# Pairing a minibinder with an exposed strand edge

The edge of a β-sheet poses a double chemical problem. Its backbone offers hydrogen bonds to any strand that lines up with it, but water satisfies those groups too, so a binder must also fit its side chains to the surrounding surface. Here that surface included hydrophobic helix faces bordered by charged residues. The target was a beta-galactosidase trimerization domain-containing protein from Bifidobacterium, possibly a single domain of it, and the binder had 68 residues.

Target sequence: MRKLMGVWVEEIDALAPSETIDVHGDTVDAKGEIVASIIHREGAERLATYGGDEFYAGHSALTVNAYGKGKAYFVGTPLDETGMSAFMAPIIRDLDLKSLDTPEDVSLSVRYGDDGTRYAFLINNSAADKRLCLSELNGGTELLAGTVINDLIELKPYGVDVIALR

Starting binder: DDRRYIIPFMIIFVDEDSKRLNIRLIFADGDKPIVLQAEVPPDRSADEITKIVKDLVEEGKRRLGIKA

Modelled complex:
């Protein structure tokens, strides 16, 4: 578990029944309740920290660690509903797009623009023409051609397509 | 030697090859740890994954909060 998560749990602080603790990160602004785990990172990347003026303020509250062919996320305190949704949203978006049935040798990745627009990058890593239907991309706009995706996407050998998603 | 408690609230393991998630909530109820666990298969939608995680968290909160 310690190697999987890349953290070491030093202490667990029990909160009073109505007491909350602040959790702050780049994409998460939430409250936790009930308990707060105090950890030391040994390889995990920090996603959020505890706030307030307690001795554990500034310690990691949410972390992620690359392990094998996956990632292990640690959550040190029960987040409120808004915070849990914010924490899960990027994880789910990446999984949802990665679960799309792309042809062999076709890569799909997602990047966010400054205004929050999603950009799907499709790359044909082969010498063969590729055709794919990804309904999740329907309504998106091809960046160079301006064409709106309607089921079918064609990639030339070693071709790239970038689709802006609303 | 003082005992060190390893009681993370939640662990989510994401296998990026198989796109499976293993979700484990671990917390104390009195003197015993509670472990709630779900494995999300790769054919689940974003809405289904979100619901599974939220249901587990709400169950964990209910067990801890009911002890008021």
């Amino acid at each position: 578990m310690r190697k999987l998560m890349g953290v070491w749990v030093e202490e667990i602080d029990a909160l009073a029944p109505s007491e909350t603790i602040d959790v702050h990160g780049d994409t998460v602004d939430a409250k936790g309740e009930i308990v707060a785990s105090i950890i030391h990172r040994e390889g995990a990347e920090r996603l959020a920290t505890y706030g307030g003026d307690e001795f554990y303020a500034g310690h990691s509250a949410l972390t992620v660690n690359a392990y094998g062919k996956g990632k292990a996320y640690f959550v040190g305190t029960p987040l409120d509903e808004t915070g849990m949704s914010a924490f899960m949203a990027p994880i789910i978006r990446d999984l949802d797009l990665k679960s799309l049935d792309t042809p062999e040798d076709v890569s799909l990745s997602v990047r966010y623009g400054d205004d929050g627009t999603r950009y799907a990058f499709l790359i044909n890593n082969s010498a063969a023409d590729k055709r794919l239907c990804l309904s999740e991309l329907n309504g998106g706009t091809e960046l160079l051609a301006g064409t709106v995706i309607n089921d079918l996407i064609e990639l030339k050998p070693y071709g790239v397509d970038v689709i802006a998603l609303r | 030697d003082d005992r060190r408690y390893i009681i993370p609230f939640m662990i989510i393991f994401v296998d990026e090859d198989s796109k499976r998630l293993n979700i484990r909530l671990i917390f104390a109820d009195g003197d015993k740890p509670i472990v709630l666990q779900a494995e999300v298969p790769p054919d689940r939608s974003a809405d289904e994954i979100t619901k599974i995680v939220k249901d587990l968290v709400e169950e964990g909160k209910r067990r801890l909060g009911i002890k008021a």

Nothing was measured at the bench; all structures and outcomes were computational, predicted by a model.

In the starting complex, the binder's first strand paired with target residues K71, Y73 and V75. Its helix lay against target M84, M88 and I92, and its K54 and K61 formed salt bridges with target E81 and E33. Each step changed the parent sequence, meaning the best design up to that point. Below, residues belong to the binder unless marked as the target's.

## The pairing strand and the helix

Step 1 introduced I7H and I11V, and the predicted effect was stronger binding. Both sat in the first strand. H7 kept the isoleucine's contact with target I12 and added a backbone hydrogen bond to target S37, while the smaller V11 still packed against target M1 and M5. The new bond may have helped secure the strand, though neither substitution was tested alone. Both entered the parent sequence.

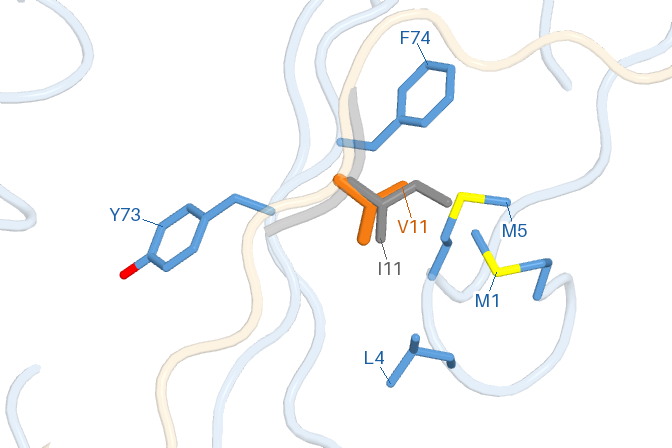
I11V is shown near target M1, L4, M5, Y73 and F74, with the old side chain gray, the new one orange and target residues blue. In every panel, a dashed line is a polar contact in that particular model; the text goes by what most predictions agree on, which may be fewer bonds.

Step 2 made A46Q and V57L in the helix, and the prediction was weakened binding. A46 had rested on target I92, and V57 had only grazed target M84. The variant could not be placed reliably, so any cost of added bulk, or of an amide beside a hydrophobic surface, remained conjecture. The parent was kept.

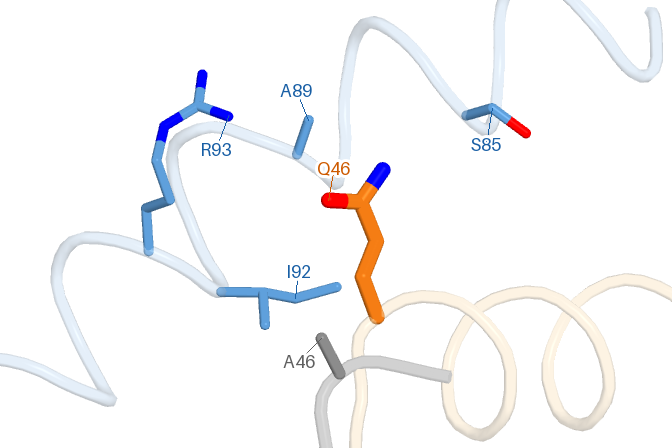
A46Q is shown with target S85, A89, I92 and R93.

Under F9Y and I12L, in step 3, predicted binding was severely impaired. Both original residues had paired through their backbones with the target strand, F9 with target V75 and I12 with target Y73, and the I12 side chain had packed on target M88. No dependable complex emerged to show what had changed, and the pair was dropped.

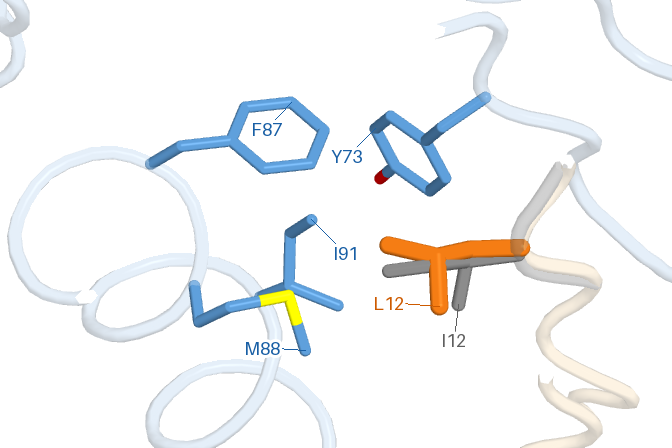
I12L is shown with target Y73, F87, M88 and I91.

It was through P8I and P42A that step 4 modified the binder, and its computed affinity rose sharply. The binder shifted on the target. P8 had touched target M5 and F74, whereas I8 met target I34, V35 and P78. In a loop, A42 reached target L95, where the proline had made no lasting contact. Elsewhere H7 hydrogen-bonded to target S37, L21 gained target I92, and A46 gained target M88.

Proline lacks a backbone NH and restricts the chain, so removing these two plausibly allowed a better seating. Both substitutions were carried forward.

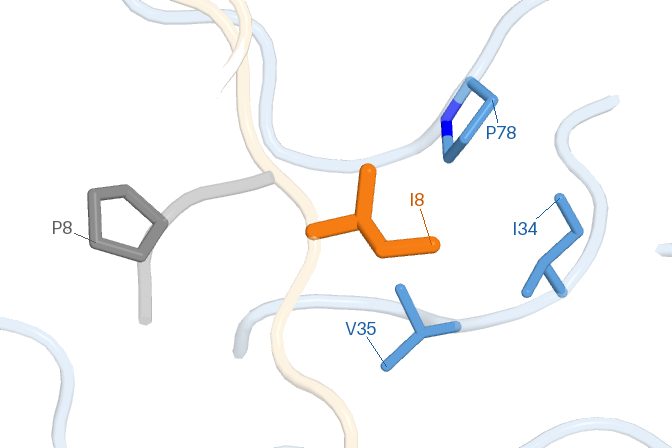
P8I is shown with target I34, V35 and P78, with the old binder laid onto the new pose.

## The terminal loops and the flanks of the strand

The expected effect of Y5R and I66E, in step 5, was much weaker binding. Both were loop positions: residue 5 only brushed target I12 before and after, and residue 66 had no steady contact in either form. Nearby, however, H7 lost target V9 and its bond to target S37, and I8 lost target I34. The new charges may have disturbed the strand indirectly. Neither was kept.

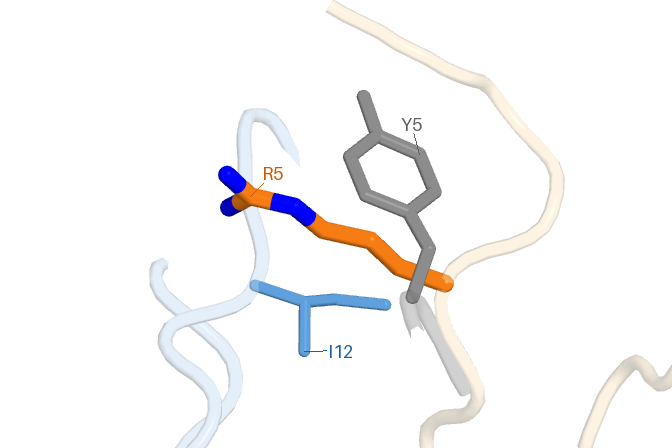
Y5R is shown beside target I12.

Step 6 combined V11L, K19Y and R24Q, and the model predicted greatly weakened binding. V11 had packed on target M1 and M5. In the second strand, K19 had lain against target K98 and S99, and R24 had skimmed target M1. With no trustworthy pose, the loss could not be traced to any one substitution, and the parent stayed.

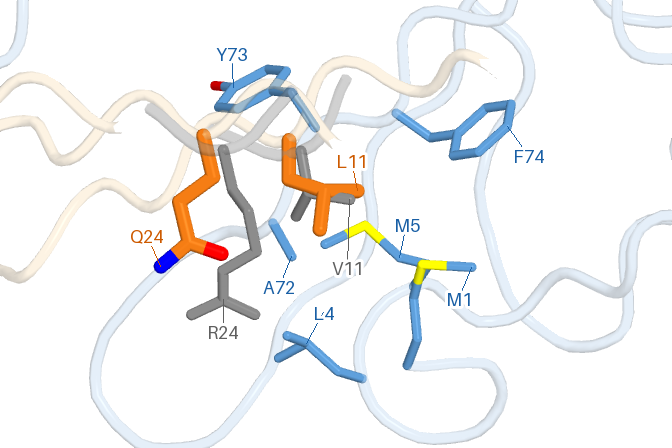
V11L and R24Q are shown with target M1, L4, M5 and F74.

Predicted binding under Y5Q and K61H, in step 7, was heavily impaired. Q5 remained as marginal to target I12 as the tyrosine had been. In the helix, K61 had formed a salt bridge with target E33 and packed on target I34; the shorter, mostly neutral histidine lost the bridge and scarcely reached that isoleucine. This offered a plausible cause, although Y5 had now been replaced in two large losses and might also have mattered. Both were discarded.

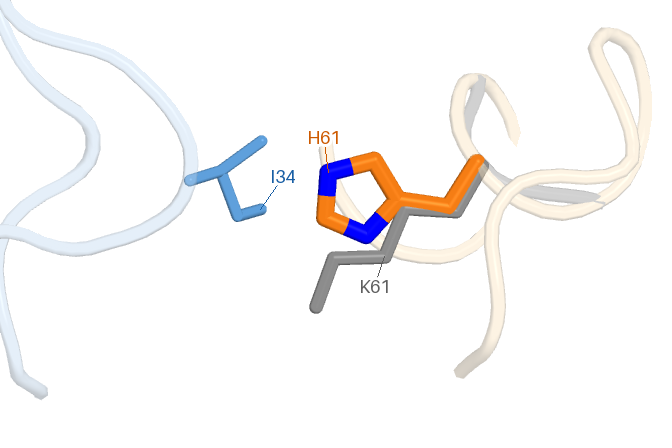
K61H is shown beside target I34, with the old binder laid onto the new pose.

## The loop after the pairing strand

Step 8 modified the binder through I8M, E16Y and A46L, and its predicted affinity rose. E16, in the loop, had formed salt bridges with target K71 and K98 but also sat close to the like charge of target D94. Y16 packed against target G70, K71, D94, L95 and K98, hydrogen-bonded to target D94, and paired its backbone with target K69. A neutral ring with a hydroxyl tip could plausibly lie along the lysines' aliphatic stems while turning a repulsion into a hydrogen bond.

L46 added target I92 to the alanine's contacts with target S85, M88 and A89. M8 kept target I34 and P78 but gave up target V35. H7 lost target V9 and S37, and M10 lost target M84. The three substitutions shared the credit, and all joined the parent sequence.

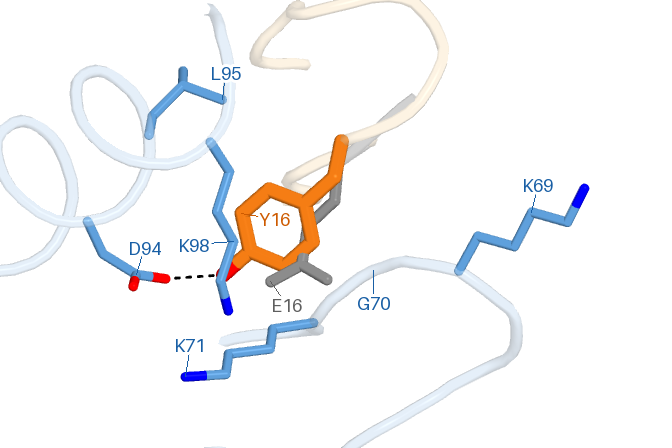
E16Y is shown with target K69, G70, K71, D94, L95 and K98.

Step 9 brought I12L and Y16F, whose predicted effect was far weaker binding. F16 kept the ring's packing but, lacking a hydroxyl, lost the hydrogen bond to target D94. L12 kept its backbone pairing and added target F87 to its contact with target M88, while L46 lost target I92. Either the missing hydroxyl or the altered branching at position 12 could have been responsible. The parent stood.

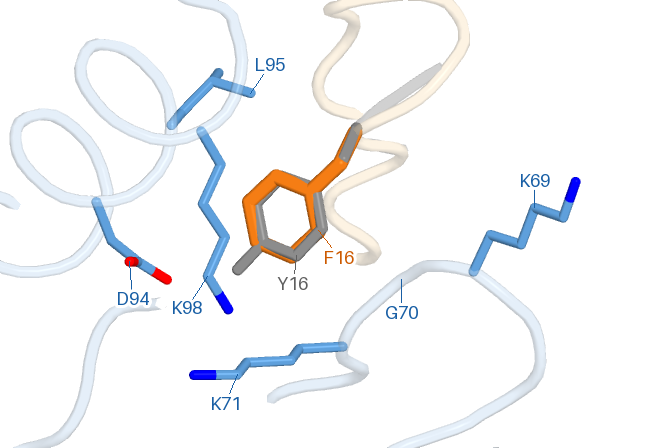
Y16F is shown with target K69, G70, K71, D94, L95 and K98.

For M8I with Y16F, in step 10, the prediction was again greatly weakened binding. I8 recovered target V35, and M10 recovered target M84. F16 lost all contact with target D94, along with the backbone bond to target K69. Since isoleucine had served at position 8 in an earlier parent, suspicion fell mainly on the missing hydroxyl, though it was not isolated. The variant was set aside.

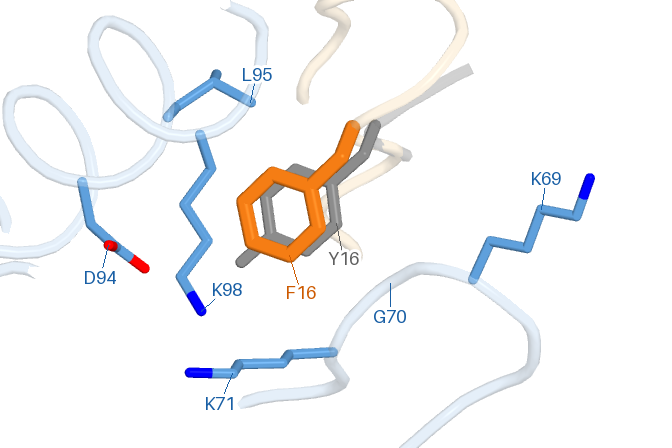
Y16F is shown among target K69, K71, D94, L95 and K98.

Under Y16W and A42Y, in step 11, modelled binding was impaired. W16 kept the backbone bond to target K69 and packed on target K69, L95 and K98, but no longer met target G70, K71 or D94. Y42 retained target L95 and added target S99, while D17 stopped packing on target K69. A larger ring apparently did not replace tyrosine's particular fit, and neither substitution was retained.

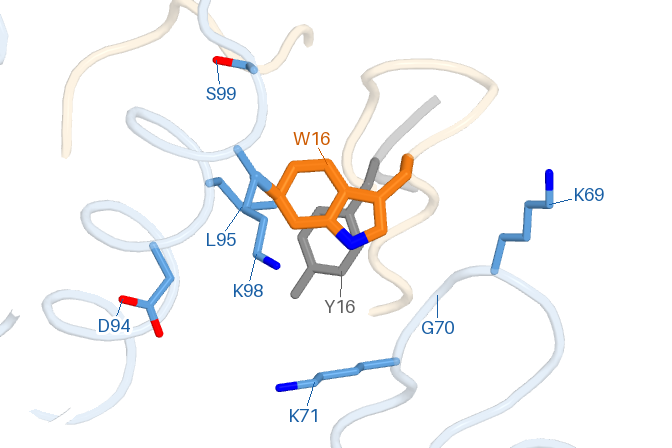
Y16W is shown with target K69, G70, K71, D94, L95, K98 and S99.

## The hydrophobic center

It was through M8I, I12L and T50V that step 12 altered the binder, and its expected affinity fell steeply. I8 regained target V35, and L12 added target Y73 and I91 to its packing. In the helix, V50 packed on target M84 and S85, where the threonine had only skirted target E81 and S85. H7 and M10 also recovered contacts, but Y16 lost its hydrogen bond to target D94. More packing thus did not ensure a better prediction, and the parent was unchanged.

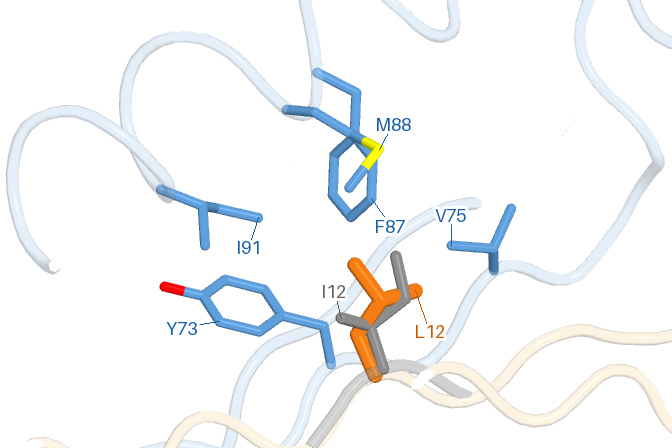
I12L is shown with target Y73, V75, F87, M88 and I91.

The computed effect of F9Y, I12L and L46Q, in step 13, was much weaker binding. Y9 packed on target M5 and F74, just as F9 did in the parent's pose, and L12 kept the isoleucine's contacts. Q46 held target A89 and I92 but lost target S85 and M88, and L21 lost target L95. A polar amide may have suited this largely hydrophobic patch poorly, consistent with step 2, but it was not the only suspect. All three were dropped.

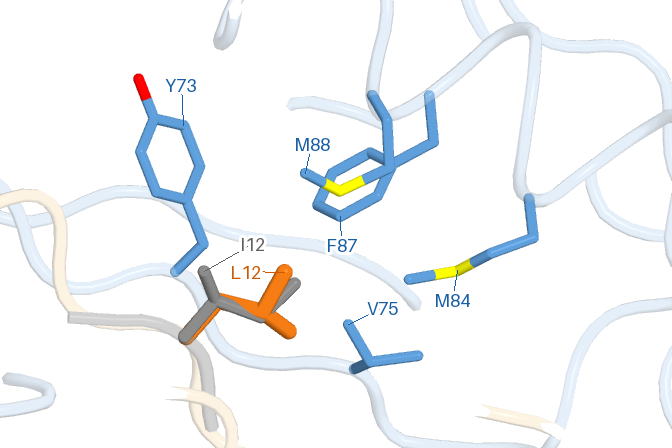
I12L is shown with target Y73, V75, M84, F87 and M88.

Step 14 combined I12L, D29Y and L46Q, and the computed verdict was a large loss of binding. D29, in a loop, had made no steady contact, whereas I12 and L46 had both covered target M88. No reliable pose was found, and the parent remained. Every variant carrying I12L had fared much worse, always alongside other substitutions. Isoleucine's β-branched side chain favors strand geometry more than leucine's does, which might explain the pattern.

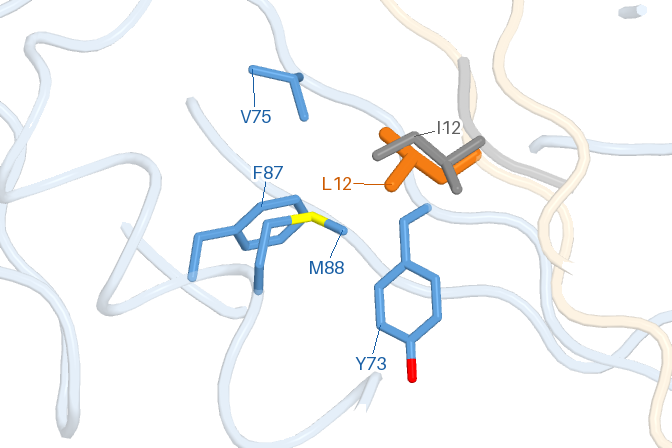
I12L is shown with target Y73, V75, F87 and M88.

Predicted binding under L46A and V53S, in step 15, was essentially preserved. A46 retained target M88 and A89 while giving up target S85 and I92, and S53 still touched target M84. L21 lost target L95, but I49 gained target M88 and T50 gained target M84, so neighboring helix residues may have compensated. Leucine therefore seemed dispensable at position 46. With no clear gain, the parent was kept.

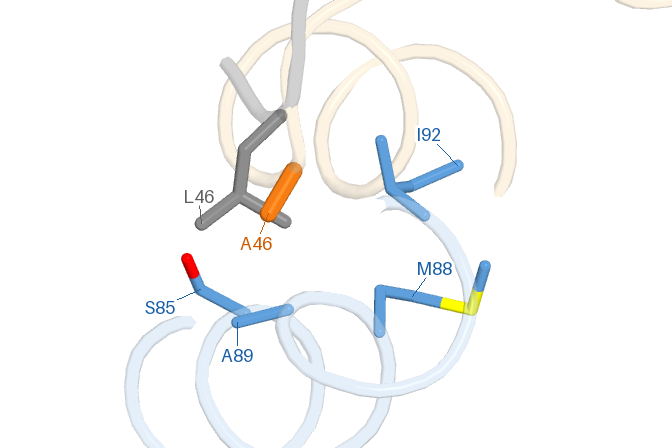
L46A is shown with target S85, M88, A89 and I92.

## The ends of the strand and their surroundings

Step 16 changed the binder through F9W and Y16N, and its modelled affinity dropped sharply. W9 kept target F74 but exchanged target M5 for target V9. N16 hydrogen-bonded to the backbone of target K69 and packed only on target K98, giving up most of the tyrosine's surface and its bond to target D94. Polarity without the ring's reach seemed insufficient, although the bulkier W9 may also have contributed. Neither was adopted.

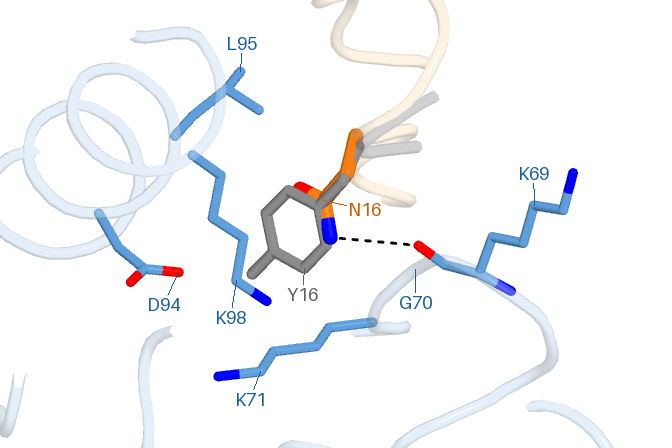
Y16N is shown with target K69, G70, K71, D94, L95 and K98.

Step 17 tried H7V and D15Y, and binding was predicted to be neither stronger nor weaker. V7 packed on target I12 as the histidine had. Y15 only grazed target Y67 and L95, hardly more than the aspartate's glancing contact with the latter, and D17 lost its packing on target K69. Both strand positions appeared tolerant, and the parent stayed.

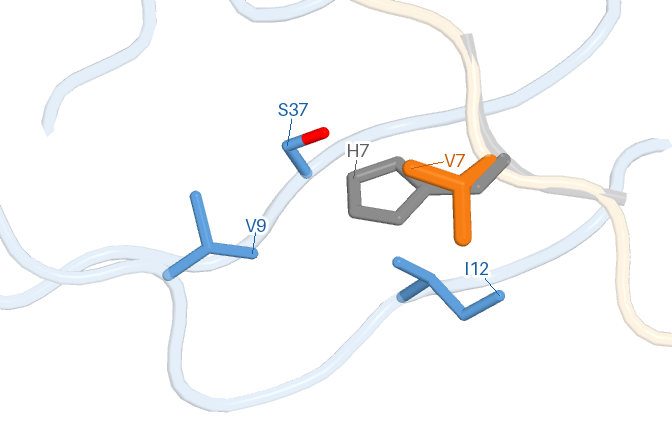
H7V is shown with target V9, I12 and S37.

For R3W, R4I and I49M, in step 18, the model predicted weakened binding. In the N-terminal loop, W3 came just within reach of target A14, which residue 4 brushed in both forms. M49 added target M88 to the isoleucine's contact with target I92, and T50 gained target M84. The contacts did not explain the decline, and the variant was rejected.

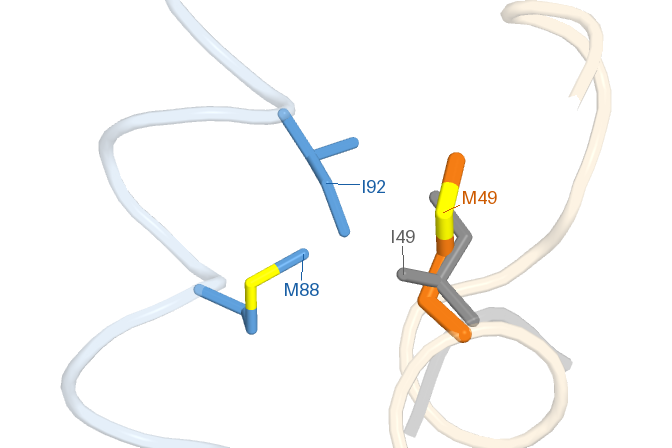
I49M is shown with target M88 and I92.

Under R4Y, V14E and Y16E, in step 19, predicted binding was severely impaired. R4 had been peripheral, but V14 had paired with target K71 and packed on target Y73 and L95, next to the site occupied by Y16. The variant had no convincing pose. Placing a carboxylate on that hydrophobic patch and returning another near target D94 could both have been costly. The parent was retained.

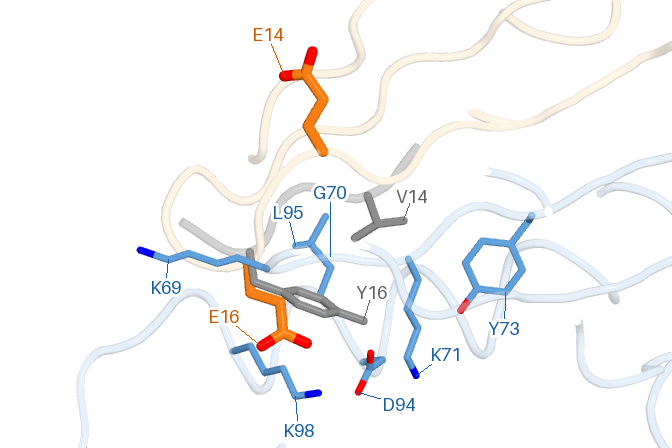
Y16E and V14E are shown with target K71, Y73, D94, L95 and K98, with the variant laid onto the earlier design's pose.

## What the target asked of a binder

The best design was the one from step 8, differing from the start by I7H, P8M, I11V, E16Y, P42A and A46L. It was predicted to bind far better than the starting binder, and its interface was modelled with confidence.

Final binder: DDRRYIHMFMVIFVDYDSKRLNIRLIFADGDKPIVLQAEVPADRSLDEITKIVKDLVEEGKRRLGIKA

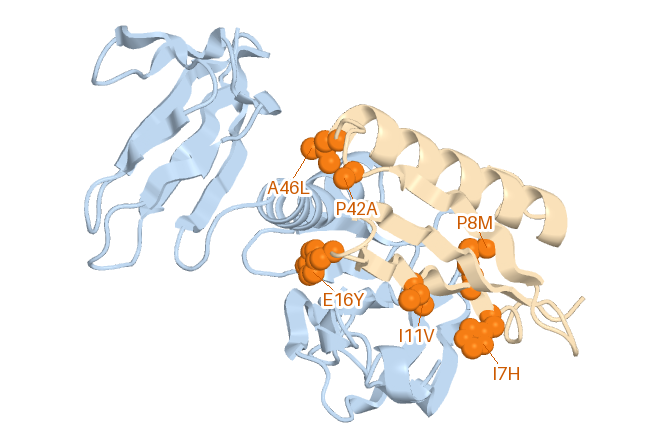
The whole final complex is shown with the target pale blue, the binder pale orange and the side chains that differ from the start as orange spheres.

The predictions favored a strand whose backbone paired M10, I12, V14 and Y16 with target V75, Y73, K71 and K69. Its side chains were mainly hydrophobic: M8 against target I34 and P78, F9 and V11 against target M5, F13 against target L4 and A72, I12 against target M88, and V14 against target Y73 and L95. At position 16 they favored tyrosine, which combined broad packing with a hydrogen bond to target D94.

On the helix, the favored designs covered target M88 and I92 with nonpolar residues, accepting alanine or leucine at position 46, and kept K54 and K61 opposite target E81 and E33. Positions 7, 15 and 53 appeared to allow some freedom.

The predictions argued against prolines at positions 8 and 42, leucine at 12, glutamine at 46, charge at 14, and replacement of F9, Y16, Y5 or K61. Because the substitutions always came in groups, these were inferences, best supported where the pattern recurred, at positions 12 and 16.